A lone tryptophan sat on a strand of the target, bacterial 6,7-dimethyl-8-ribityllumazine synthase, in a site that also took in nearby loops and a helix bearing both charged and nonpolar side chains. All structures and binding outcomes described here were computed, not measured.

Target sequence: MLNAKKGHSKKNDGSKLKIGIVVSQFNSNITKSMLDGALETLKENKVKAGNIKTVWVPGSFEIPLACQRLAQTKKYDALVAIGCVIKGQTDHYYYICNESSRGIMDVMLKFDIPIGFGVLTCNNLKQAQVRSRGKENKGREAAEAALMMINKV

Starting minibinder: MSSSSSSSSLLSEAESLVREAEELKRRASRALPSANEELAFRLEFYINSLDTIIDEARRSRDDVLALRQFMAEMRFLREDAQELLAEAA

The predicted pose of the binder on its target:
Amino acid sequence: MLNAKKGHSKKNDGSKLKIGIVVSQFNSNITKSMLDGALETLKENKVKAGNIKTVWVPGSFEIPLACQRLAQTKKYDALVAIGCVIKGQTDHYYYICNESSRGIMDVMLKFDIPIGFGVLTCNNLKQAQVRSRGKENKGREAAEAALMMINKV
Amino acid sequence: MSSSSSSSSLLSEAESLVREAEELKRRASRALPSANEELAFRLEFYINSLDTIIDEARRSRDDVLALRQFMAEMRFLREDAQELLAEAA
Repeated sequence: MLNAKKGHSKKNDGSKLKIGIVVSQFNSNITKSMLDGALETLKENKVKAGNIKTVWVPGSFEIPLACQRLAQTKKYDALVAIGCVIKGQTDHYYYICNESSRGIMDVMLKFDIPIGFGVLTCNNLKQAQVRSRGKENKGREAAEAALMMINKV
Repeated sequence: MSSSSSSSSLLSEAESLVREAEELKRRASRALPSANEELAFRLEFYINSLDTIIDEARRSRDDVLALRQFMAEMRFLREDAQELLAEAA
């Protein structure tokens, strides 16, 4: 009853939560900015810095495997996946976007672990920059989604 | 360049980066007691991140892919840690 009256869920006490973050090296200026947003969100929710592990992977195509390896350890309450794919940087844009998204979903469902989805797929660098900063920072949104799902039964 | 003909050469490079990572960790640890809340969170994050990749590099001395991953991760952590320590100074 009391839980329904406030947006109290936005200030979760995450002091005991362990979070894994998988970050793609490709487009690192964008993904680093998204990582900063995710870290800010985790801090705002009381997640201890010592309980956050970051794993860097070459690109978004490698994110699902890294997520699977983290999930297999059973040490993490949630994961955050951070990547950036810009149309025109590769002839495989749609393939990478589709396979990384499906792979992340497969890991989340197979291991019953929340994975906040922060893989940007944009038409150009300018769009990616906007969505990696400030209020539109997709890394922040991915971390928020991951934390919210931990509290869902 | 496309082929590392010796894992001992790669191991030597990784060991040099481990020493650098340990130095950055020591500097971050020294800055931590006087840091405000925001800086302390970031310093602790980098201290723990550096610890993790150092341990992984040492456990994976015969694993070329693991050592290359360590070196790639160290590049990003080094830049961020150095910028953070400059702000702390």

The binder met the site with its second and third helices. On the second, Phe41 and Phe45 covered the target's Leu39 and Ile52, while Glu37 and Glu38 paired with target Lys43. On the third, Glu73 and Phe76 lay against the tryptophan, Trp56. Each round made replacements in the template, meaning the best design so far.

Round 1 introduced Phe41Asp, Arg42Thr and Phe45Tyr, and the variant was expected to bind far more weakly than the template. Both phenylalanines had covered nonpolar target surface, and Arg42 had formed a salt bridge with target Asp36. No reliable pose emerged, but placing a charged aspartate against Leu39 and Ile52 was plausibly costly.

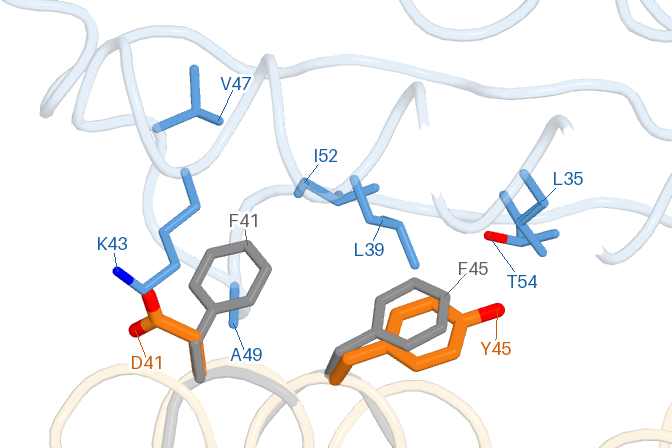
Phe45Tyr and Phe41Asp are overlaid on the template's pose near target Leu39 and Ile52, with old side chains gray, new ones orange and target residues blue. Throughout, dashed lines are the polar contacts of just the one model drawn; the description keeps to bonds found in a majority of the models.

In round 2, Glu38Asp, Glu56Asp, Glu73Val and Asp80Gln greatly weakened predicted binding. Glu38, Glu56 and Asp80 had paired with the target's Lys43, Lys53 and Lys32, respectively, and Glu73 had hydrogen-bonded to the Trp56 backbone. The variant could not be placed confidently. Shorter acids may have fallen short of their lysines, and a valine side chain cannot hydrogen-bond.

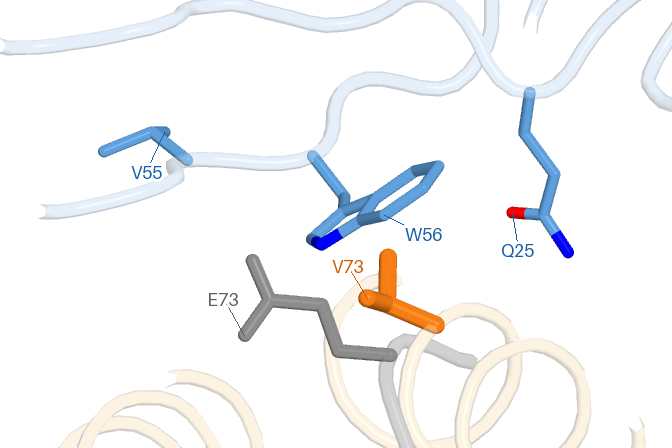
Glu73Val is shown beside target Gln25, Val55 and Trp56.

With Glu37Tyr and Glu44Leu in round 3, the modelled interaction lost much of its strength. Glu37 had held target Lys43, whereas Glu44 had only grazed Ala49. Losing the salt bridge was a possible cause, though the new pose was too uncertain to check.

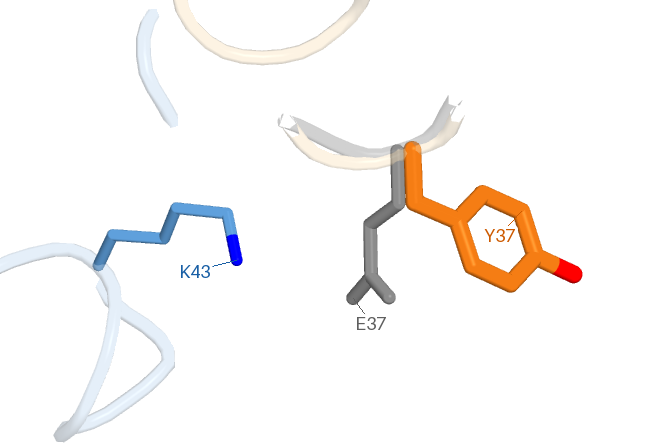
Glu37Tyr is overlaid on the template's pose beside target Lys43.

Round 4 tried Leu11Arg and Ser49Thr, and modelling suggested that the binder roughly retained its affinity. Position 11, on the first helix, had no lasting target contact before or after. Thr49 reached target Trp56, as the serine had not, and Phe76 and Leu77 added packing, but these contacts brought no evident benefit. The template stayed unchanged.

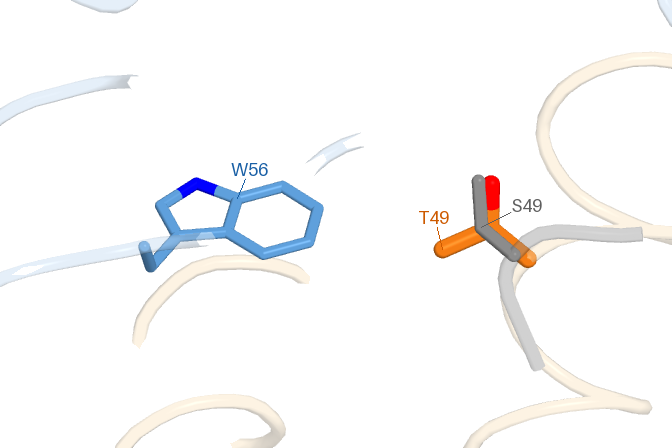
Ser49Thr is shown with target Trp56.

Round 5, Phe45Ala with Asp80Phe, probably gave a worse binder, by prediction. Phe45 had rested on the target's Leu39, Ile52 and Thr54, and Asp80 had paired with Lys32. There was no trustworthy pose, but alanine seemed too small to cover the same surface.

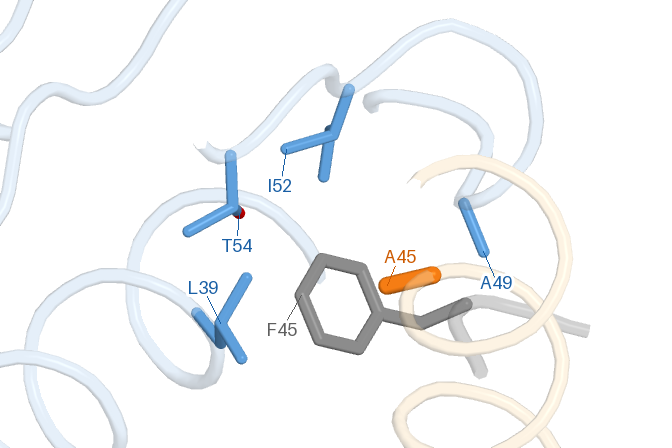
Phe45Ala is shown among target Leu39, Ile52 and Thr54.

The round 6 variant, carrying Phe41Trp, Phe76Gly and Asp80Phe, was expected to bind on par with the template. Trp41 preserved the old packing and hydrogen-bonded to the backbone of target Val47, while Phe80 gave up a salt bridge but lay across Lys32 and Trp56. Gly76 scarcely reached the target's Gln25 and Trp56, and Glu37 lost its salt bridge as binder Glu83 gained one with Lys32. Gains and losses may have cancelled, and nothing was kept.

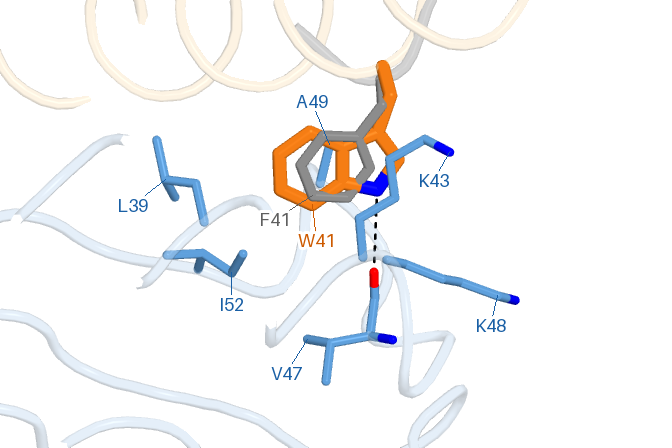
Phe41Trp is shown among target Leu39, Lys43, Val47 and Ala49.

In round 7, Phe41Tyr and Asn48His improved predicted binding. Tyr41 let go of the target's Leu39 and Ile52 but stayed against Lys43 and Ala49 and hydrogen-bonded to the Val47 backbone. A ring tipped with a hydroxyl plausibly suited this spot, where nonpolar surface adjoined accessible loop backbone. His48 settled on target Gly50, which the asparagine had only brushed. Both replacements entered the template.

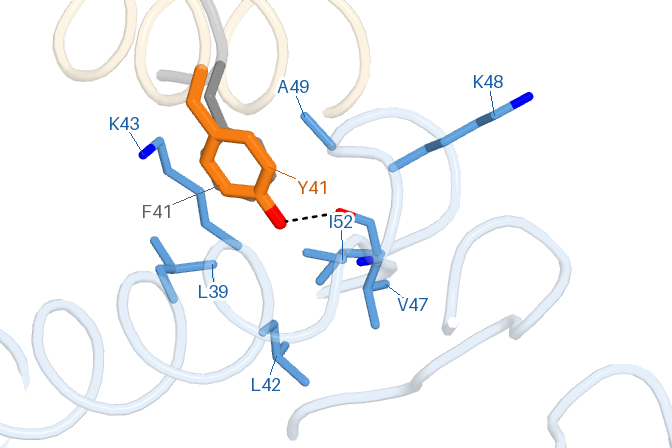
Phe41Tyr is shown among target Lys43, Val47, Ala49 and Ile52.

With Arg42Lys, His48Asn and Ala57Ile in round 8, the computed interaction kept about the template's strength. Lys42 lost arginine's contacts with target Asp36 and Leu39, Asn48 still lay on Gly50, and position 57 remained out of steady contact. This hinted that Arg42's salt bridge was dispensable and that Tyr41 had mattered more than His48, although neither was tested alone. The template was retained.

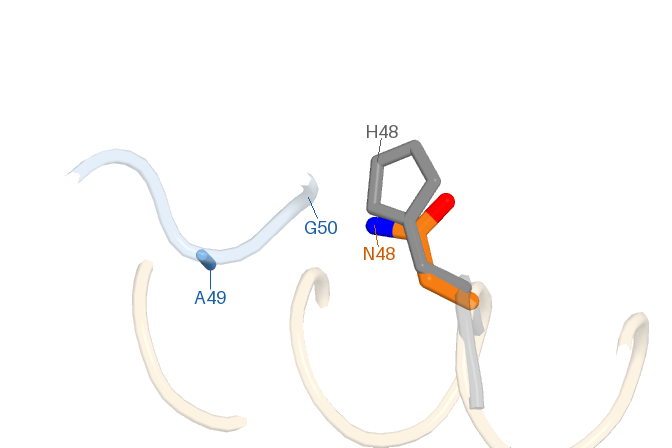
His48Asn is shown beside target Ala49 and Gly50.

Round 9 made Glu37Gln and Glu73Ile, and modelling suggested a large loss of affinity. Glutamine lacked the charge that had paired with target Lys43, and isoleucine put a branched, nonpolar group where Glu73 had lain along Trp56. Without a dependable pose, neither could be singled out.

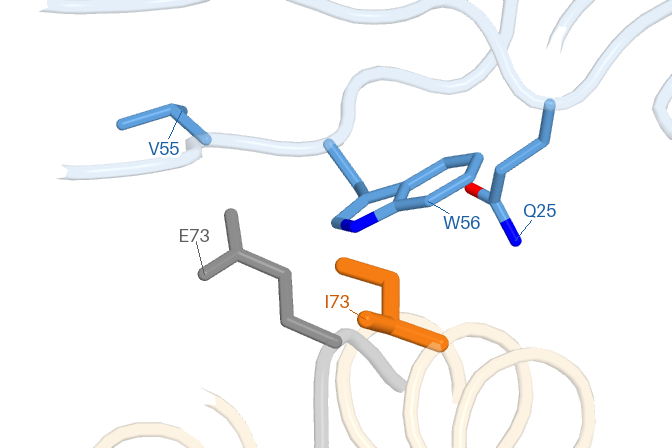
Glu73Ile is shown beside target Gln25, Val55 and Trp56.

Round 10 combined Glu44Tyr, Glu73Arg, Leu77Ile and Glu79Met, and the prediction was a far worse binder. Of the original residues, only Glu73 had made firm contact, with target Trp56; the others had skimmed Ala49, Trp56 and Lys32. Suspicion therefore fell on the charge reversal at position 73, though the variant's placement was unresolved.

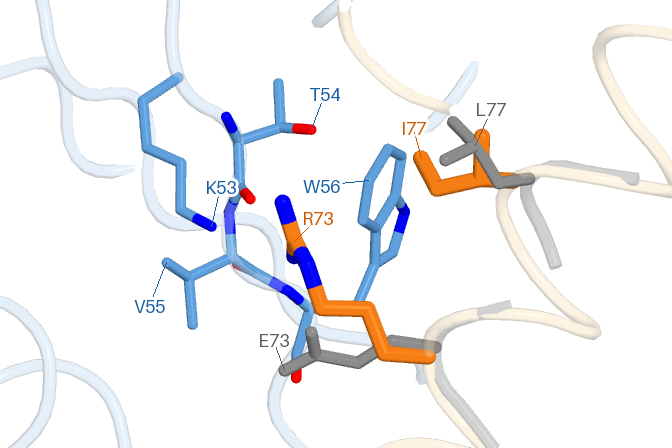
Glu73Arg and Leu77Ile are overlaid on the template's pose along target Lys53 to Trp56.

The round 11 variant, with Ser49Thr, Ala72Phe, Leu77Asn and Asp80Phe, was expected to bind more strongly than the template. Where Ala72 had made no lasting contact, Phe72 spread over the target's Trp56, Val57 and Pro58. Phe80 again traded a salt bridge for packing across Lys32 and Trp56, while Thr49 and Asn77 stayed marginal. Burying more surface around the tryptophan may have outweighed the loss of Arg42's salt bridge and of binder Gln69's hydrogen bond to Trp56. Since Thr49 and Phe80 had appeared before without a gain, Phe72 was a likely but unproven contributor. All four were carried forward.

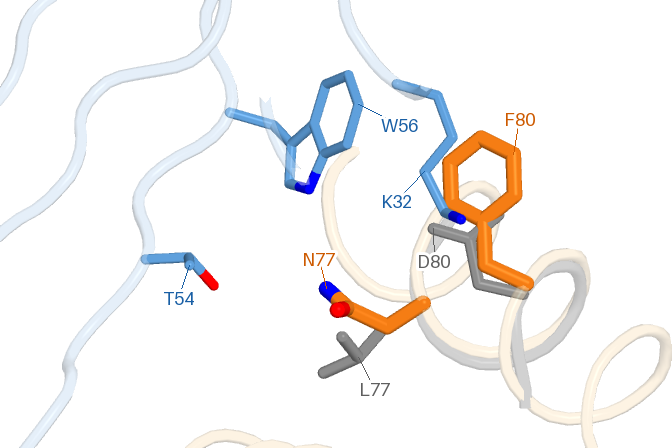
Asp80Phe and Leu77Asn are shown with target Lys32, Thr54 and Trp56.

In round 12, Arg42Phe, Thr52Glu and Gln69Arg improved computed binding. Arg42 had by then only grazed target Asp36, whereas Phe42 lay along the helix on Asp36, Leu39 and Glu40; even acidic residues offer carbon surface to a ring. Glu52 took over from binder Glu56 the salt bridge to target Lys53, which Thr52 had hardly reached. Position 69 made no steady contact either way, and Tyr41 gained packing against target Val47 and Lys48. All three joined the template.

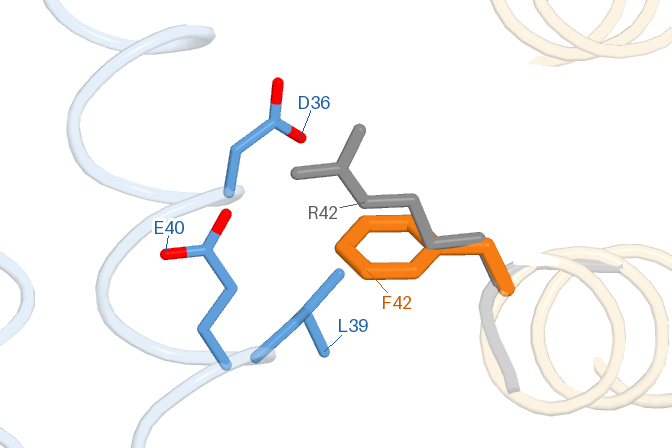
Arg42Phe is shown with target Asp36, Leu39 and Glu40.

With His48Asn, Glu73Ser and Ala86Arg in round 13, the modelled interaction became far weaker than the template's. Asn48 stayed on target Gly50 but lost histidine's hydrogen bond to its backbone. Ser73, presumably too short, lost both the packing and the hydrogen bond with Trp56, and position 86 never engaged the target. Asn48 had been tolerated in round 8, which pointed toward position 73, although His48 had gained its hydrogen bond since then.

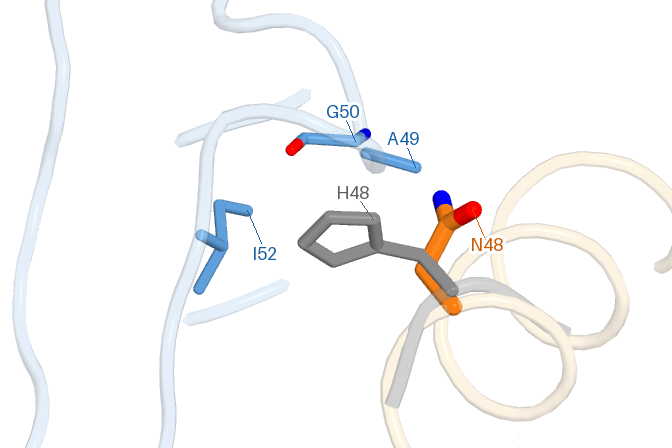
His48Asn is shown near target Ala49, Gly50 and Ile52.

Round 14 brought Phe45Leu, Phe76Ala and Phe80Ile, and modelling suggested that affinity fell sharply. Leu45 kept the target's Leu39 and Ile52 but exchanged Thr54 for Ala49, Ala76 lost Gln25, and Ile80 still met Lys32 and Trp56. Binder Glu37 and Phe42 also lost some packing, while Glu83 gained a salt bridge. Many contacts survived, so the smaller side chains perhaps just covered them less fully.

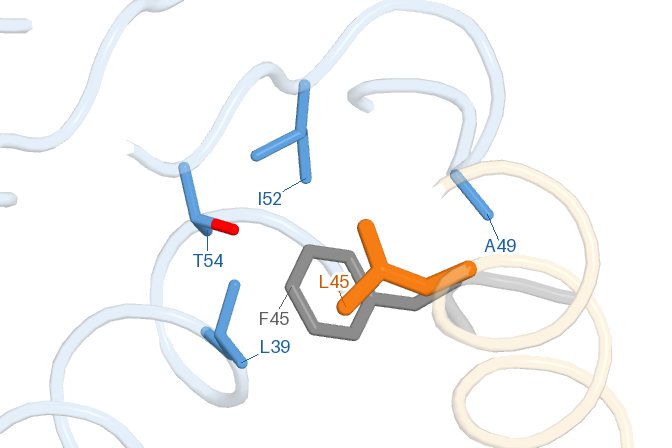
Phe45Leu is shown among target Leu39, Ala49, Ile52 and Thr54.

Round 15, Glu37Arg with Glu52Gln, gave what was predicted to be a worse binder. Arg37 left target Lys43, possibly through charge repulsion, and neutral Gln52 merely brushed Lys53 where there had been a salt bridge. Tyr41 also lost its packing against target Val47.

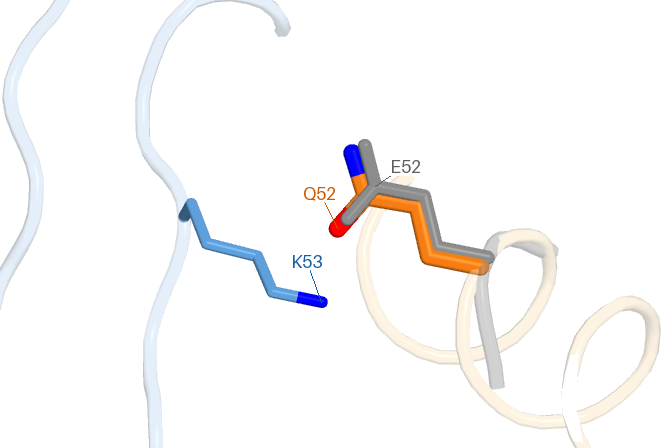
Glu52Gln is shown beside target Lys53.

The best design overall came from round 12 and carried Phe41Tyr, Arg42Phe, Asn48His, Ser49Thr, Thr52Glu, Gln69Arg, Ala72Phe, Leu77Asn and Asp80Phe. It was predicted to bind far better than the start, through a confidently modelled interface, although its Glu38 sat close to the like-charged target Glu40.

Final sequence: MSSSSSSSSLLSEAESLVREAEELKRRASRALPSANEELAYFLEFYIHTLDEIIDEARRSRDDVLALRRFMFEMRFNREFAQELLAEAA

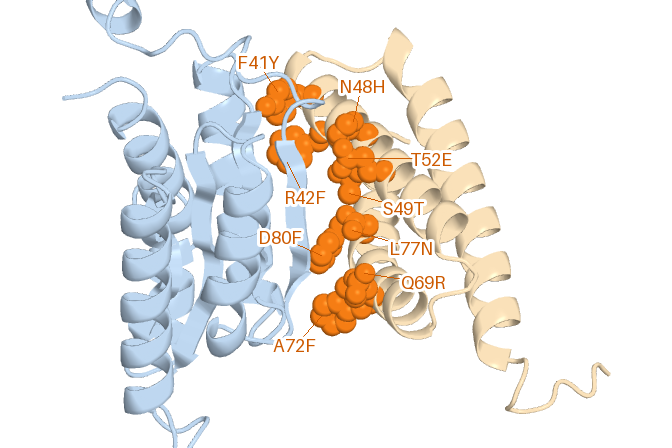
The final complex is shown with the target pale blue, the binder pale orange and side chains that differ from the start as orange spheres.

The predictions favored broad aromatic coverage of this target, supported by well-placed polar groups. On the binder's second helix, that meant Tyr41 reaching the target's Val47 backbone, Phe42 and Phe45 around Leu39, and, less certainly, His48 at Gly50, with Glu37 and Glu52 facing target Lys43 and Lys53. On the third, it meant Phe72, Phe76 and Phe80 around target Trp56, with Glu73 bonded to its backbone. Replacements always came in groups, so each position's role remained an inference, but every variant that replaced Glu37, Phe45 or Glu73 fared worse. The predictions argued against disturbing those residues, putting charge on the nonpolar patch or shrinking several interface rings at once.